# Mutating an antibody against a bacterial DUF6980 protein

The starting design is an antibody Fv whose heavy-chain and light-chain loops rest against both ends of a bacterial DUF6980 domain-containing protein's sequence. All structures and outcomes here are computed, by predicting each complex and assessing its interface, rather than measured.

Target: MTKHCCDQMTYHANLTCEIHKNLFDCPDKLIIFHEEDCEYGLIIHDGGSSTIEIMFCPWCGINLGY

Starting design: VH: QVQLVQSGAEVKKPGSSVKVSCKTSGGSFTKYPTNWVRQAPGQGPEWMGRVLALKDITNYAQKFQGRITITADKSTSTAYMELSSLTSEDTAIYYCARDIGPYQPFAFEYWGQGTLVTVSS VL: QSVLTQPPSASGTPGQRVTISCSGSSSNIGILYVNWYQHLPGTAPKLLMSSNDDRPSGVPARFSGSKSGTSASLAISGLRSEDEADYYCASVEGSTGEAVFGGGTKLTVL

The predicted pose of the binder on its target:
């Protein structure tokens, strides 16, 4: 399992869903990590694939900007 | 295989500046921050700051804020650390280091060979 | 003054188990990962453990790490003379986002 900045981010960034094939439809999926750009987003859950980029980890508080 | 190669040892006078280079080869330079860590004799290591060349973002340790400048040159895959207003307390081995992955910060898997900077009058 | 506290020295005999402690606070070790470095004089430091207990490729299985509360521990089983080195713990200070280190433990193999 890929480790992130802390246990909470590691859990949320790696979360998968057996019920929903599209992770954007999974109500438990809150964090998307974009490996190409090394960026974290909060899923808006608006029926699409919208995200809000976050700059700091909501759990440990460190800067995610890179 | 990733390698970080630093510039050679330097002897400096108090009040001057030093600029150390760190060239990355064998892997991505731009997606992984280049970190700077120093270790003075008899002391534990100190993180000084880092640069992410992909986004041109720097972070500096508060202790060095105001006298450290870290830059990156993407065309040569080289990072630079410049420390000004040197005192004898800045005598140390200066290392560049790269994180194990872009998502797990401050786990330094790759290190340069170190650059001894001696500050004496 | 190192942010993380380590004993300045440790020792053991070949084949035995030795542990090296690392003490921090709720704002660093308590919520952020602990990494360990092995440092042989005249060489660059080597990442020995990451993420509390993950062993990087090429690190022998006799090295293990753990974390409990605001403290961490590095254990070396089957101690070998080649393990004689300085060992540093490291973490991140959550209030500043900066990497922080222990002062180091000099391990002697008798």
């Amino acid at each position: 399992m890929t480790k992130h900045c802390c246990d909470q981010m590691t859990y949320h960034a790696n979360l998968t869903c057996e019920i929903h094939k599209n992770l954007f439809d999974c109500p438990d999926k809150l964090i998307i990590f974009h490996e190409e750009d090394c960026e974290y987003g909060l899923i808006i859950h608006d029926g699409g694939s919208s995200t809000i980029e976050i700059m700091f980890c909501p759990w440990c508080g460190i800067n995610l900007g890179y | 295989q990733v390698q970080l190669v630093q510039s050679g040892a330097e002897v400096k006078k108090p009040g001057s500046s030093v600029k150390v280079s760190c060239k990355t080869s064998g892997g991505s330079f731009t997606k992984y921050p280049t970190n700077w860590v120093r270790q003075a004799p008899g002391q534990g290591p100190e993180w000084m700051g880092r640069v992410l060349a992909l986004k041109d973002i720097t972070n500096y340790a508060q202790k060095f804020q105001g006298r450290i400048t870290i830059t990156a040159d993407k065309s040569t895959s080289t990072a630079y650390m410049e420390l000004s207003s040197l005192t004898s307390e800045d005598t140390a081995i200066y290392y560049c280091a790269r994180d194990i992955g872009p998502y797990q910060p401050f786990a330094f898997e790759y290190w340069g060979q170190g650059t001894l900077v001696t500050v004496s009058s | 003054q190192s942010v993380l506290t380590q004993p300045p020295s440790a020792s053991g005999t070949p084949g035995q188990r030795v542990t090296i402690s690392c003490s921090g606070s709720s704002s660093n070790i308590g919520i952020l990962y602990v990494n360990w470095y092995q440092h042989l004089p005249g060489t660059a430091p080597k990442l020995l453990m990451s993420s509390n207990d993950d062993r990087p490729s090429g690190v022998p299985a006799r090295f293990s790490g753990s974390k409990s509360g605001t403290s961490a521990s590095l254990a070396i089983s089957g101690l070998r003379s080649e393990d004689e080195a300085d060992y540093y713990c490291a973490s991140v200070e959550g209030s500043t986002g900066e990497a922080v280190f222990g002062g180091g433990t000099k391990l002697t193999v008798l």

Numbering is sequential along each chain and follows no antibody scheme. Near the target's N-terminus, heavy-chain Tyr103 lies against target Thr2 and His4, while light-chain Tyr33 spreads over Lys3 and Cys5 to Asp7. Toward the C-terminus, light-chain Ile31 and Leu32 cover target Cys60, and several heavy-chain residues surround target Tyr66. Salt bridges join heavy-chain Lys55 to target Glu39 and light-chain Asp54 to target Lys3.

Each trial mutates the best design so far, called the template, and is compared with it.

## Trial 1: light-chain Leu32His + Val92Pro

Light-chain Leu32, in CDR-L1, rests on target Cys60, and Val92, in CDR-L3, grazes target Ile62. The variant ranks about level with the template and is set aside. Both new side chains lie against Ile62 and the histidine keeps Cys60, so extra contact need not bring an advantage.

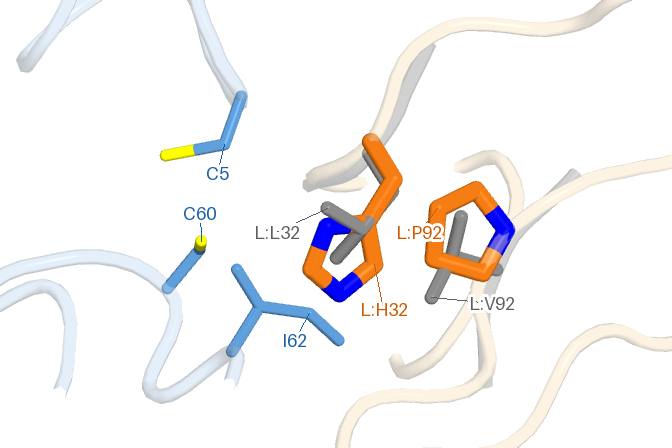
Light-chain Leu32His + Val92Pro beside target Cys5, Cys60 and Ile62, with old side chains gray, new ones orange and target residues blue. Each close-up shows one of several predicted models, with close polar atoms joined by dashes; only those that persist from model to model count as bonds in the text.

## Trial 2: heavy-chain Leu52Phe + Gln104Thr

Heavy-chain Leu52, in CDR-H2, meets target Tyr66, and Gln104, in CDR-H3, meets target Lys3. Predicted binding is essentially unchanged, and the template stays. The larger phenylalanine also reaches target Cys38, while threonine trades packing on Lys3 for a hydrogen bond to its backbone, perhaps an even exchange.

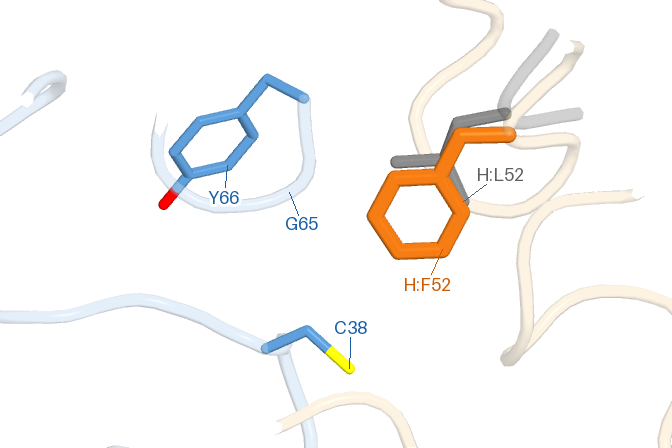
Heavy-chain Leu52Phe with target Cys38, Gly65 and Tyr66.

## Trial 3: heavy-chain Leu52Pro + light-chain Tyr33Ser

Heavy-chain Leu52 sits against target Tyr66. Light-chain Tyr33, in CDR-L1, covers target Lys3 and Cys5 to Asp7, hydrogen-bonding to Cys6, Asp7 and Thr10. This pair ranks far lower. The modelled placement is too uncertain to give contacts, but serine probably cannot span the tyrosine's site, and proline may distort CDR-H2.

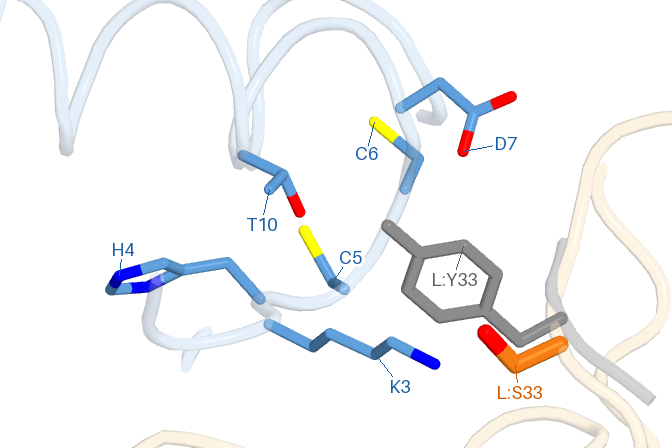
Light-chain Tyr33Ser with target Lys3 to Asp7 and Thr10.

## Trial 4: light-chain Ile31Val + Val92Asp

Light-chain Ile31 leans on target Cys60, and Val92 just reaches target Ile62. The result ranks lower, with no reliable binding geometry. Trimming a nonpolar contact or putting a charge beside Ile62 could each be costly.

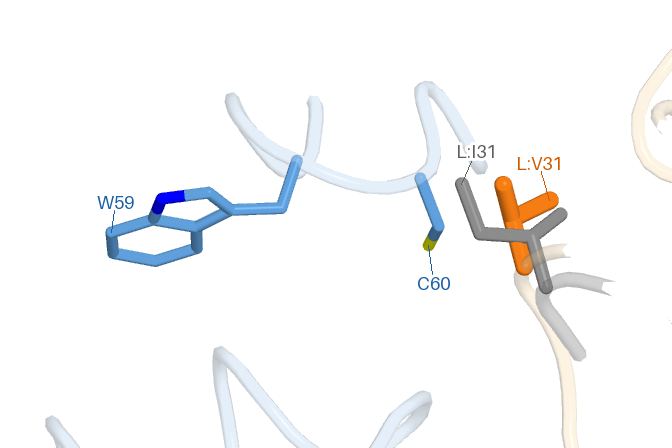
Light-chain Ile31Val near target Trp59 and Cys60.

## Trial 5: heavy-chain Leu52Phe + Ile57Thr + light-chain Leu32Asn

Heavy-chain Leu52 and Ile57 both touch target Tyr66, while light-chain Leu32 covers target Cys60. The variant is predicted to bind more weakly. Threonine keeps Tyr66 and hydrogen-bonds to the target Gly65 backbone, but phenylalanine and asparagine only skim the surface. Lost nonpolar packing probably outweighs the new bond.

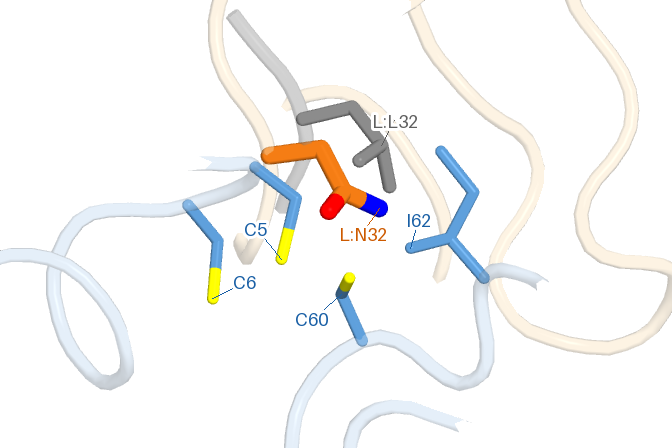
Light-chain Leu32Asn with target Cys5, Cys6, Cys60 and Ile62.

## Trial 6: heavy-chain Pro105Leu + light-chain Gly94Ser + Gly97Gln

Heavy-chain Pro105, in CDR-H3, contacts target Cys5. In CDR-L3, light-chain Gly94 brushes target Cys60 and Ile62, and Gly97 brushes Ile62 alone. The combination ranks higher, and all three mutations enter the template.

Glutamine lies along target Ile62 and Asn63 and hydrogen-bonds to the backbones of Gly61 and Asn63. Leucine settles on target Lys3 and His4, while serine's contacts stay faint. A long side chain ending in an amide suits exposed loop backbone, which plausibly contributes, although the trial cannot separate the three mutations.

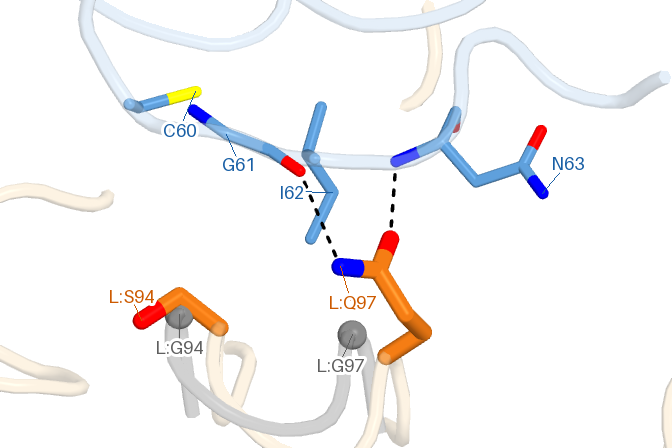
Light-chain Gly94Ser + Gly97Gln beside target Cys60 to Asn63.

## Trial 7: heavy-chain Leu54Met + Leu105Trp + light-chain Ser51Tyr

Heavy-chain Leu54 grazes target Asp37, and Leu105 meets target Lys3 and His4. Light-chain Ser51, in CDR-L2, also touches Lys3. Predicted binding weakens. Tryptophan adds target Cys5 and a bond to the Lys3 backbone, but heavy-chain Lys31, Lys55 and Tyr103 each lose a contact. The added bulk may displace neighbouring loops.

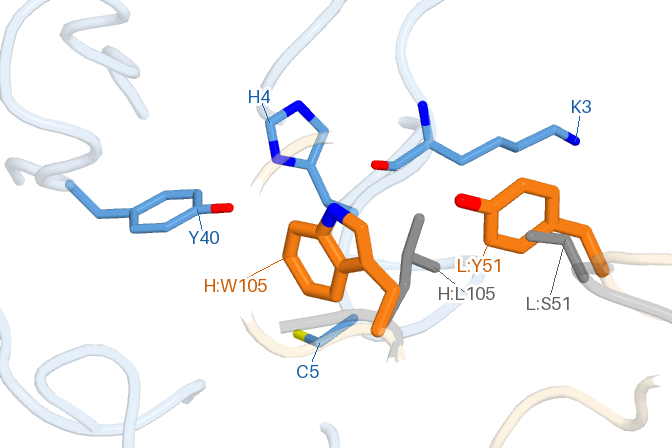
Heavy-chain Leu105Trp + light-chain Ser51Tyr with target Lys3, His4, Cys5 and Tyr40.

## Trial 8: heavy-chain Thr30Ser + light-chain Glu93Asp

Neither heavy-chain Thr30, in CDR-H1, nor light-chain Glu93, in CDR-L3, touches the target consistently. The variant ranks higher and becomes the template. Serine still makes no lasting contact and aspartate only brushes target Ile62, so the contacts do not explain the gain.

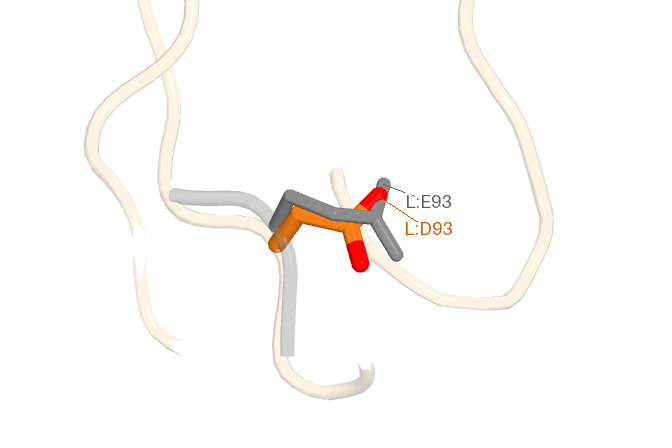
Light-chain Glu93Asp, with no target residue near enough to draw.

## Trial 9: heavy-chain Lys31Thr + Tyr103Glu

Heavy-chain Lys31 forms a salt bridge with target Glu36 and touches Cys38. Heavy-chain Tyr103 lies against target Thr2, His4, Phe33 and Glu35, with a hydrogen bond to Glu35 and a backbone bond to Cys5. The pair ranks lower.

Threonine loses hold of the target, and glutamate keeps only Thr2, His4 and Phe33. Removing a positive charge and adding a negative one near target Glu35 and Glu36 may be unfavourable.

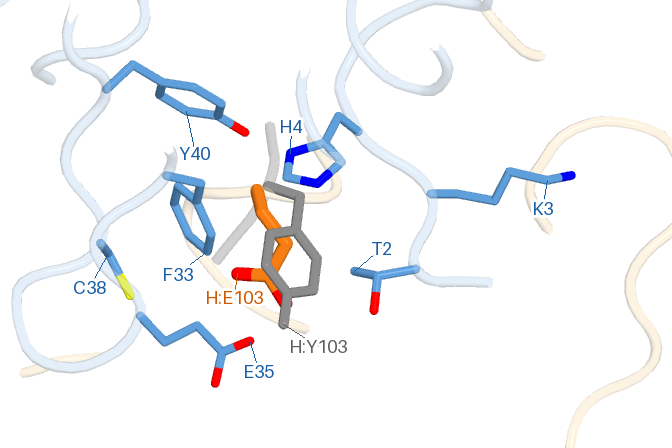
Heavy-chain Tyr103Glu among target residues including Thr2, His4, Phe33 and Glu35.

## Trial 10: light-chain Ile31Tyr + Tyr33Asn

Light-chain Ile31 contacts target Cys60, and Tyr33 holds its network around target Cys6, Asp7 and Thr10. This variant is predicted to bind far more weakly. The new tyrosine keeps Cys60, but asparagine offers only bonds to the target His4 and Cys5 backbones. A short amide seems a poor substitute for a ring that both packs and hydrogen-bonds.

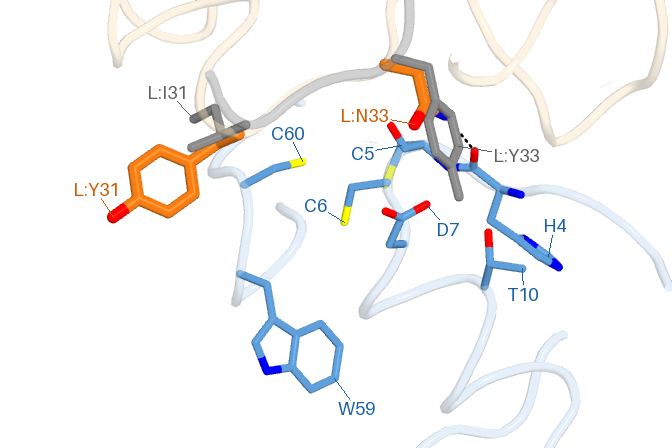
Light-chain Ile31Tyr + Tyr33Asn with target His4 to Asp7, Thr10, Trp59 and Cys60.

## Trial 11: light-chain Ile31Tyr + Leu32Ala + Ser51Val

Light-chain Ile31 and Leu32 share target Cys60, with Leu32 also on Ile62, and light-chain Ser51 meets target Lys3. The design ranks far lower. Tyrosine and valine keep their partners, but alanine only grazes target Cys5, and light-chain Asp54 loses its salt bridge to Lys3. Uncovering the nonpolar patch and breaking that charge pair may both matter.

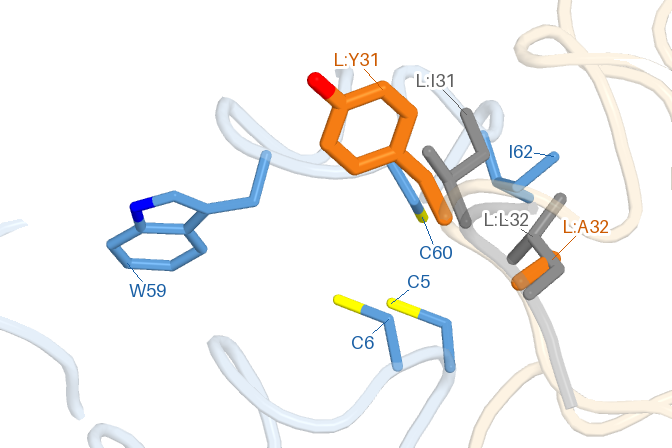
Light-chain Ile31Tyr + Leu32Ala near target Cys5, Cys6, Trp59, Cys60 and Ile62.

## Trial 12: heavy-chain Arg50His + light-chain Leu32Met

In this template heavy-chain Arg50 has no stable target partner, while light-chain Leu32 spans target Cys60 and Ile62. Weaker binding is predicted. Histidine reaches target Tyr66, but methionine holds only Cys60, and light-chain Val92 also loses Ile62. Branched leucine may fit this patch better than flexible methionine.

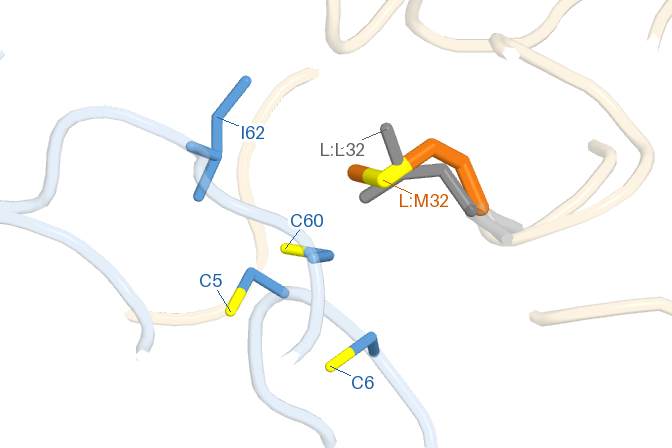
Light-chain Leu32Met beside target Cys5, Cys6, Cys60 and Ile62.

## Trial 13: heavy-chain Tyr103Asp + Gln104Thr

Heavy-chain Tyr103 occupies the site formed by target Thr2, His4, Phe33 and Glu35, and Gln104 now rests on target Ile62 and Leu64. The variant ranks lower. Aspartate makes only glancing contacts and threonine retains just Leu64, suggesting that these shorter side chains lack reach.

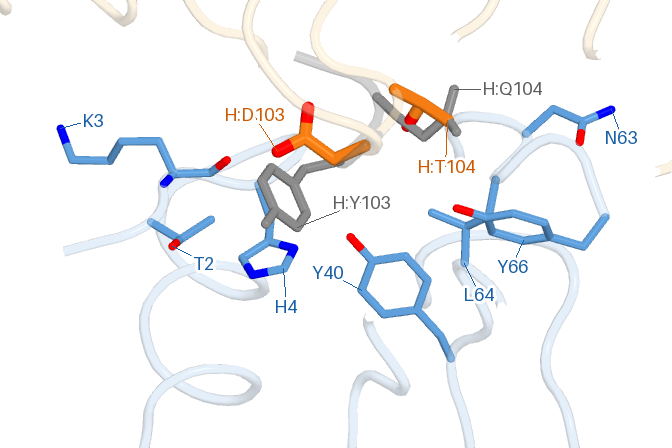
Heavy-chain Tyr103Asp + Gln104Thr with target residues including Thr2, His4, Tyr40 and Leu64.

## Trial 14: heavy-chain Leu54His + Tyr103Met + light-chain Tyr33Arg

Heavy-chain Leu54 now touches target Cys38, while the two tyrosines occupy their sites by target His4 and Asp7. Together the mutations rank lower. Histidine loses Cys38, and methionine keeps only target His4 and Phe33. Arginine forms a salt bridge with Asp7 and several hydrogen bonds, but it packs less broadly and brings positive charge close to target Lys3, which may offset those bonds.

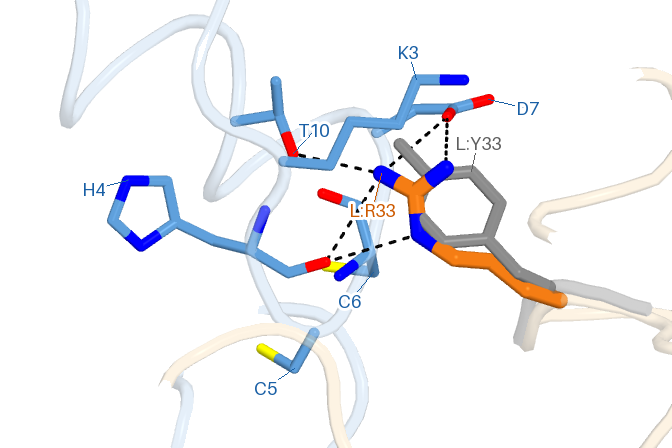
Light-chain Tyr33Arg with target Lys3 to Asp7 and Thr10.

## Trial 15: heavy-chain Tyr103Glu + light-chain Val92Pro

Heavy-chain Tyr103 still lies against target Thr2, His4, Phe33 and Glu35, and light-chain Val92 against target Ile62. The pair is predicted to bind more tightly and is carried forward.

Glutamate keeps Thr2, His4 and Phe33, and proline keeps Ile62. Target Lys3 gains a salt bridge with light-chain Asp53, a hydrogen bond with light-chain Ser51 and packing from light-chain Asp54, suggesting that the light chain seats more closely. Tyr103Glu also appears in the lower-ranking trial 9, so its context matters: here heavy-chain Lys31 remains and proline may stiffen CDR-L3.

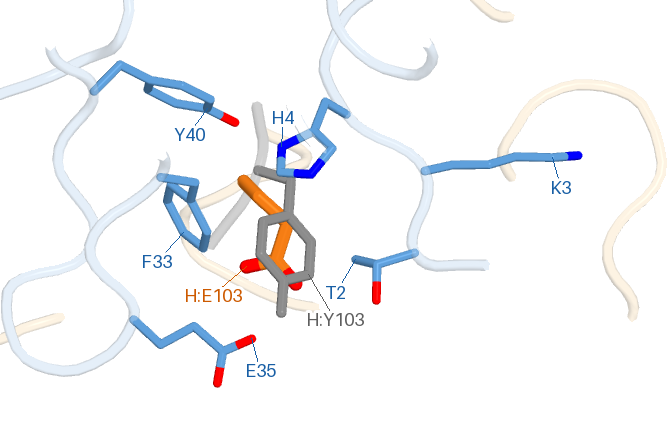
Heavy-chain Tyr103Glu with target Thr2 to His4, Phe33, Glu35 and Tyr40.

## Trial 16: light-chain Leu32His + Ala99Leu

Light-chain Leu32 covers target Cys60 and Ile62, whereas Ala99, in CDR-L3, has no regular contact. This design ranks lower. Histidine keeps both partners and bonds to the target Cys5 backbone, and the new leucine stays unengaged. However, light-chain Tyr33 loses its bond to target Cys6 and light-chain Asp54 releases target Lys3, a likely cost.

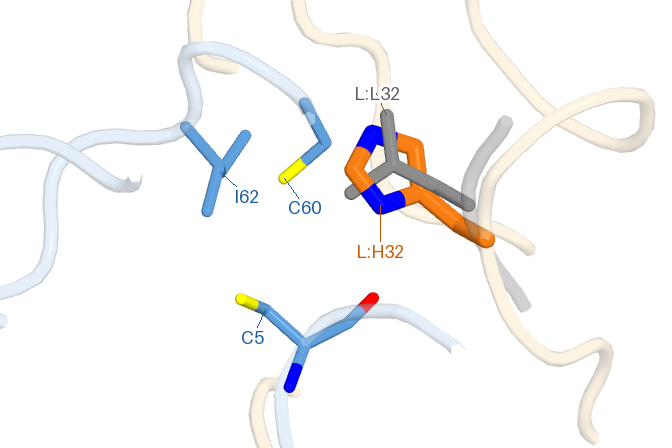
Light-chain Leu32His near target Cys5, Cys60 and Ile62.

## Trial 17: heavy-chain Gly101Ala + light-chain Thr96Ile

Heavy-chain Gly101 and light-chain Thr96, both in third CDR loops, lack persistent target contacts. The ranking hardly moves, and the template is kept. Neither replacement engages the target, which may be why, although light-chain Tyr33 picks up target His4.

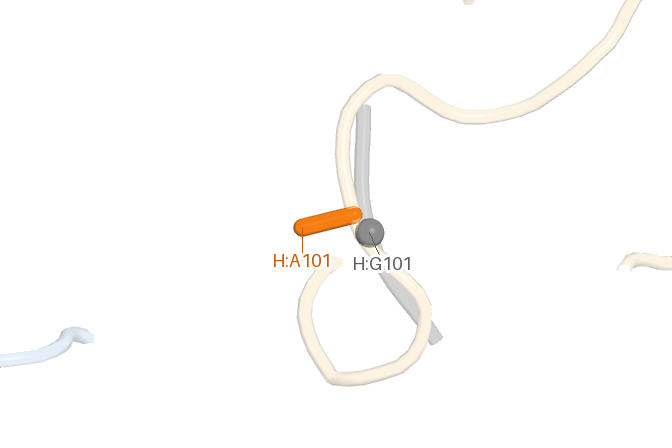
Heavy-chain Gly101Ala, with no target residue near enough to draw.

## The final design

The best design comes from trial 15 and ranks far higher than the start, with a confidently predicted interface. It carries heavy-chain Thr30Ser + Tyr103Glu + Pro105Leu and light-chain Val92Pro + Glu93Asp + Gly94Ser + Gly97Gln.

Final design: VH: QVQLVQSGAEVKKPGSSVKVSCKTSGGSFSKYPTNWVRQAPGQGPEWMGRVLALKDITNYAQKFQGRITITADKSTSTAYMELSSLTSEDTAIYYCARDIGPEQLFAFEYWGQGTLVTVSS VL: QSVLTQPPSASGTPGQRVTISCSGSSSNIGILYVNWYQHLPGTAPKLLMSSNDDRPSGVPARFSGSKSGTSASLAISGLRSEDEADYYCASPDSSTQEAVFGGGTKLTVL

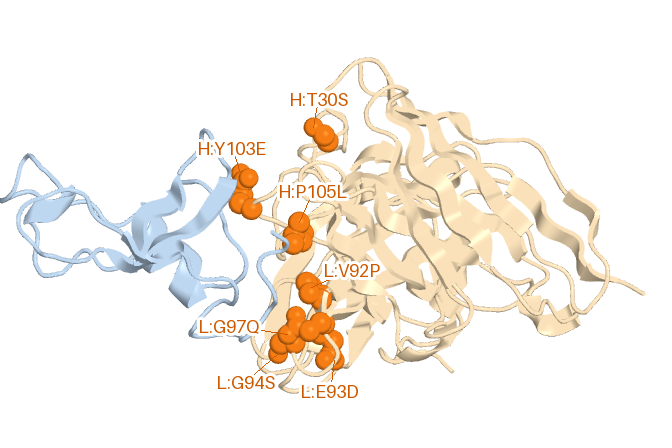
The final complex, with the target pale blue, the binder pale orange and the changed side chains as orange spheres.

## What this target wants from a binder

The predictions favor keeping light-chain Tyr33, which combines aromatic packing with hydrogen bonds around target Cys6, Asp7 and Thr10. They favor branched nonpolar side chains at light-chain 31 and 32 over target Cys60, with light-chain Pro92 against target Ile62. Polar light-chain Ser94 and Gln97 bond to the same loop's backbone, while small Ser51 and acidic Asp53 and Asp54 on the light chain surround target Lys3.

On the heavy chain, the models favor enough length at 103 to reach target Thr2, His4 and Phe33, with Gln104 and Leu105 alongside. Nonpolar heavy-chain Leu52 and Ile57 cover target Tyr66, and heavy-chain Lys55 pairs with target Glu39.

Because mutations always come in groups here, single-position lessons remain inferences. The predictions argue against replacing light-chain Tyr33, shrinking light-chain 31 or 32, placing tyrosine at light-chain 31, shortening heavy-chain 103 to aspartate, or crowding target Lys3 with bulk or positive charge.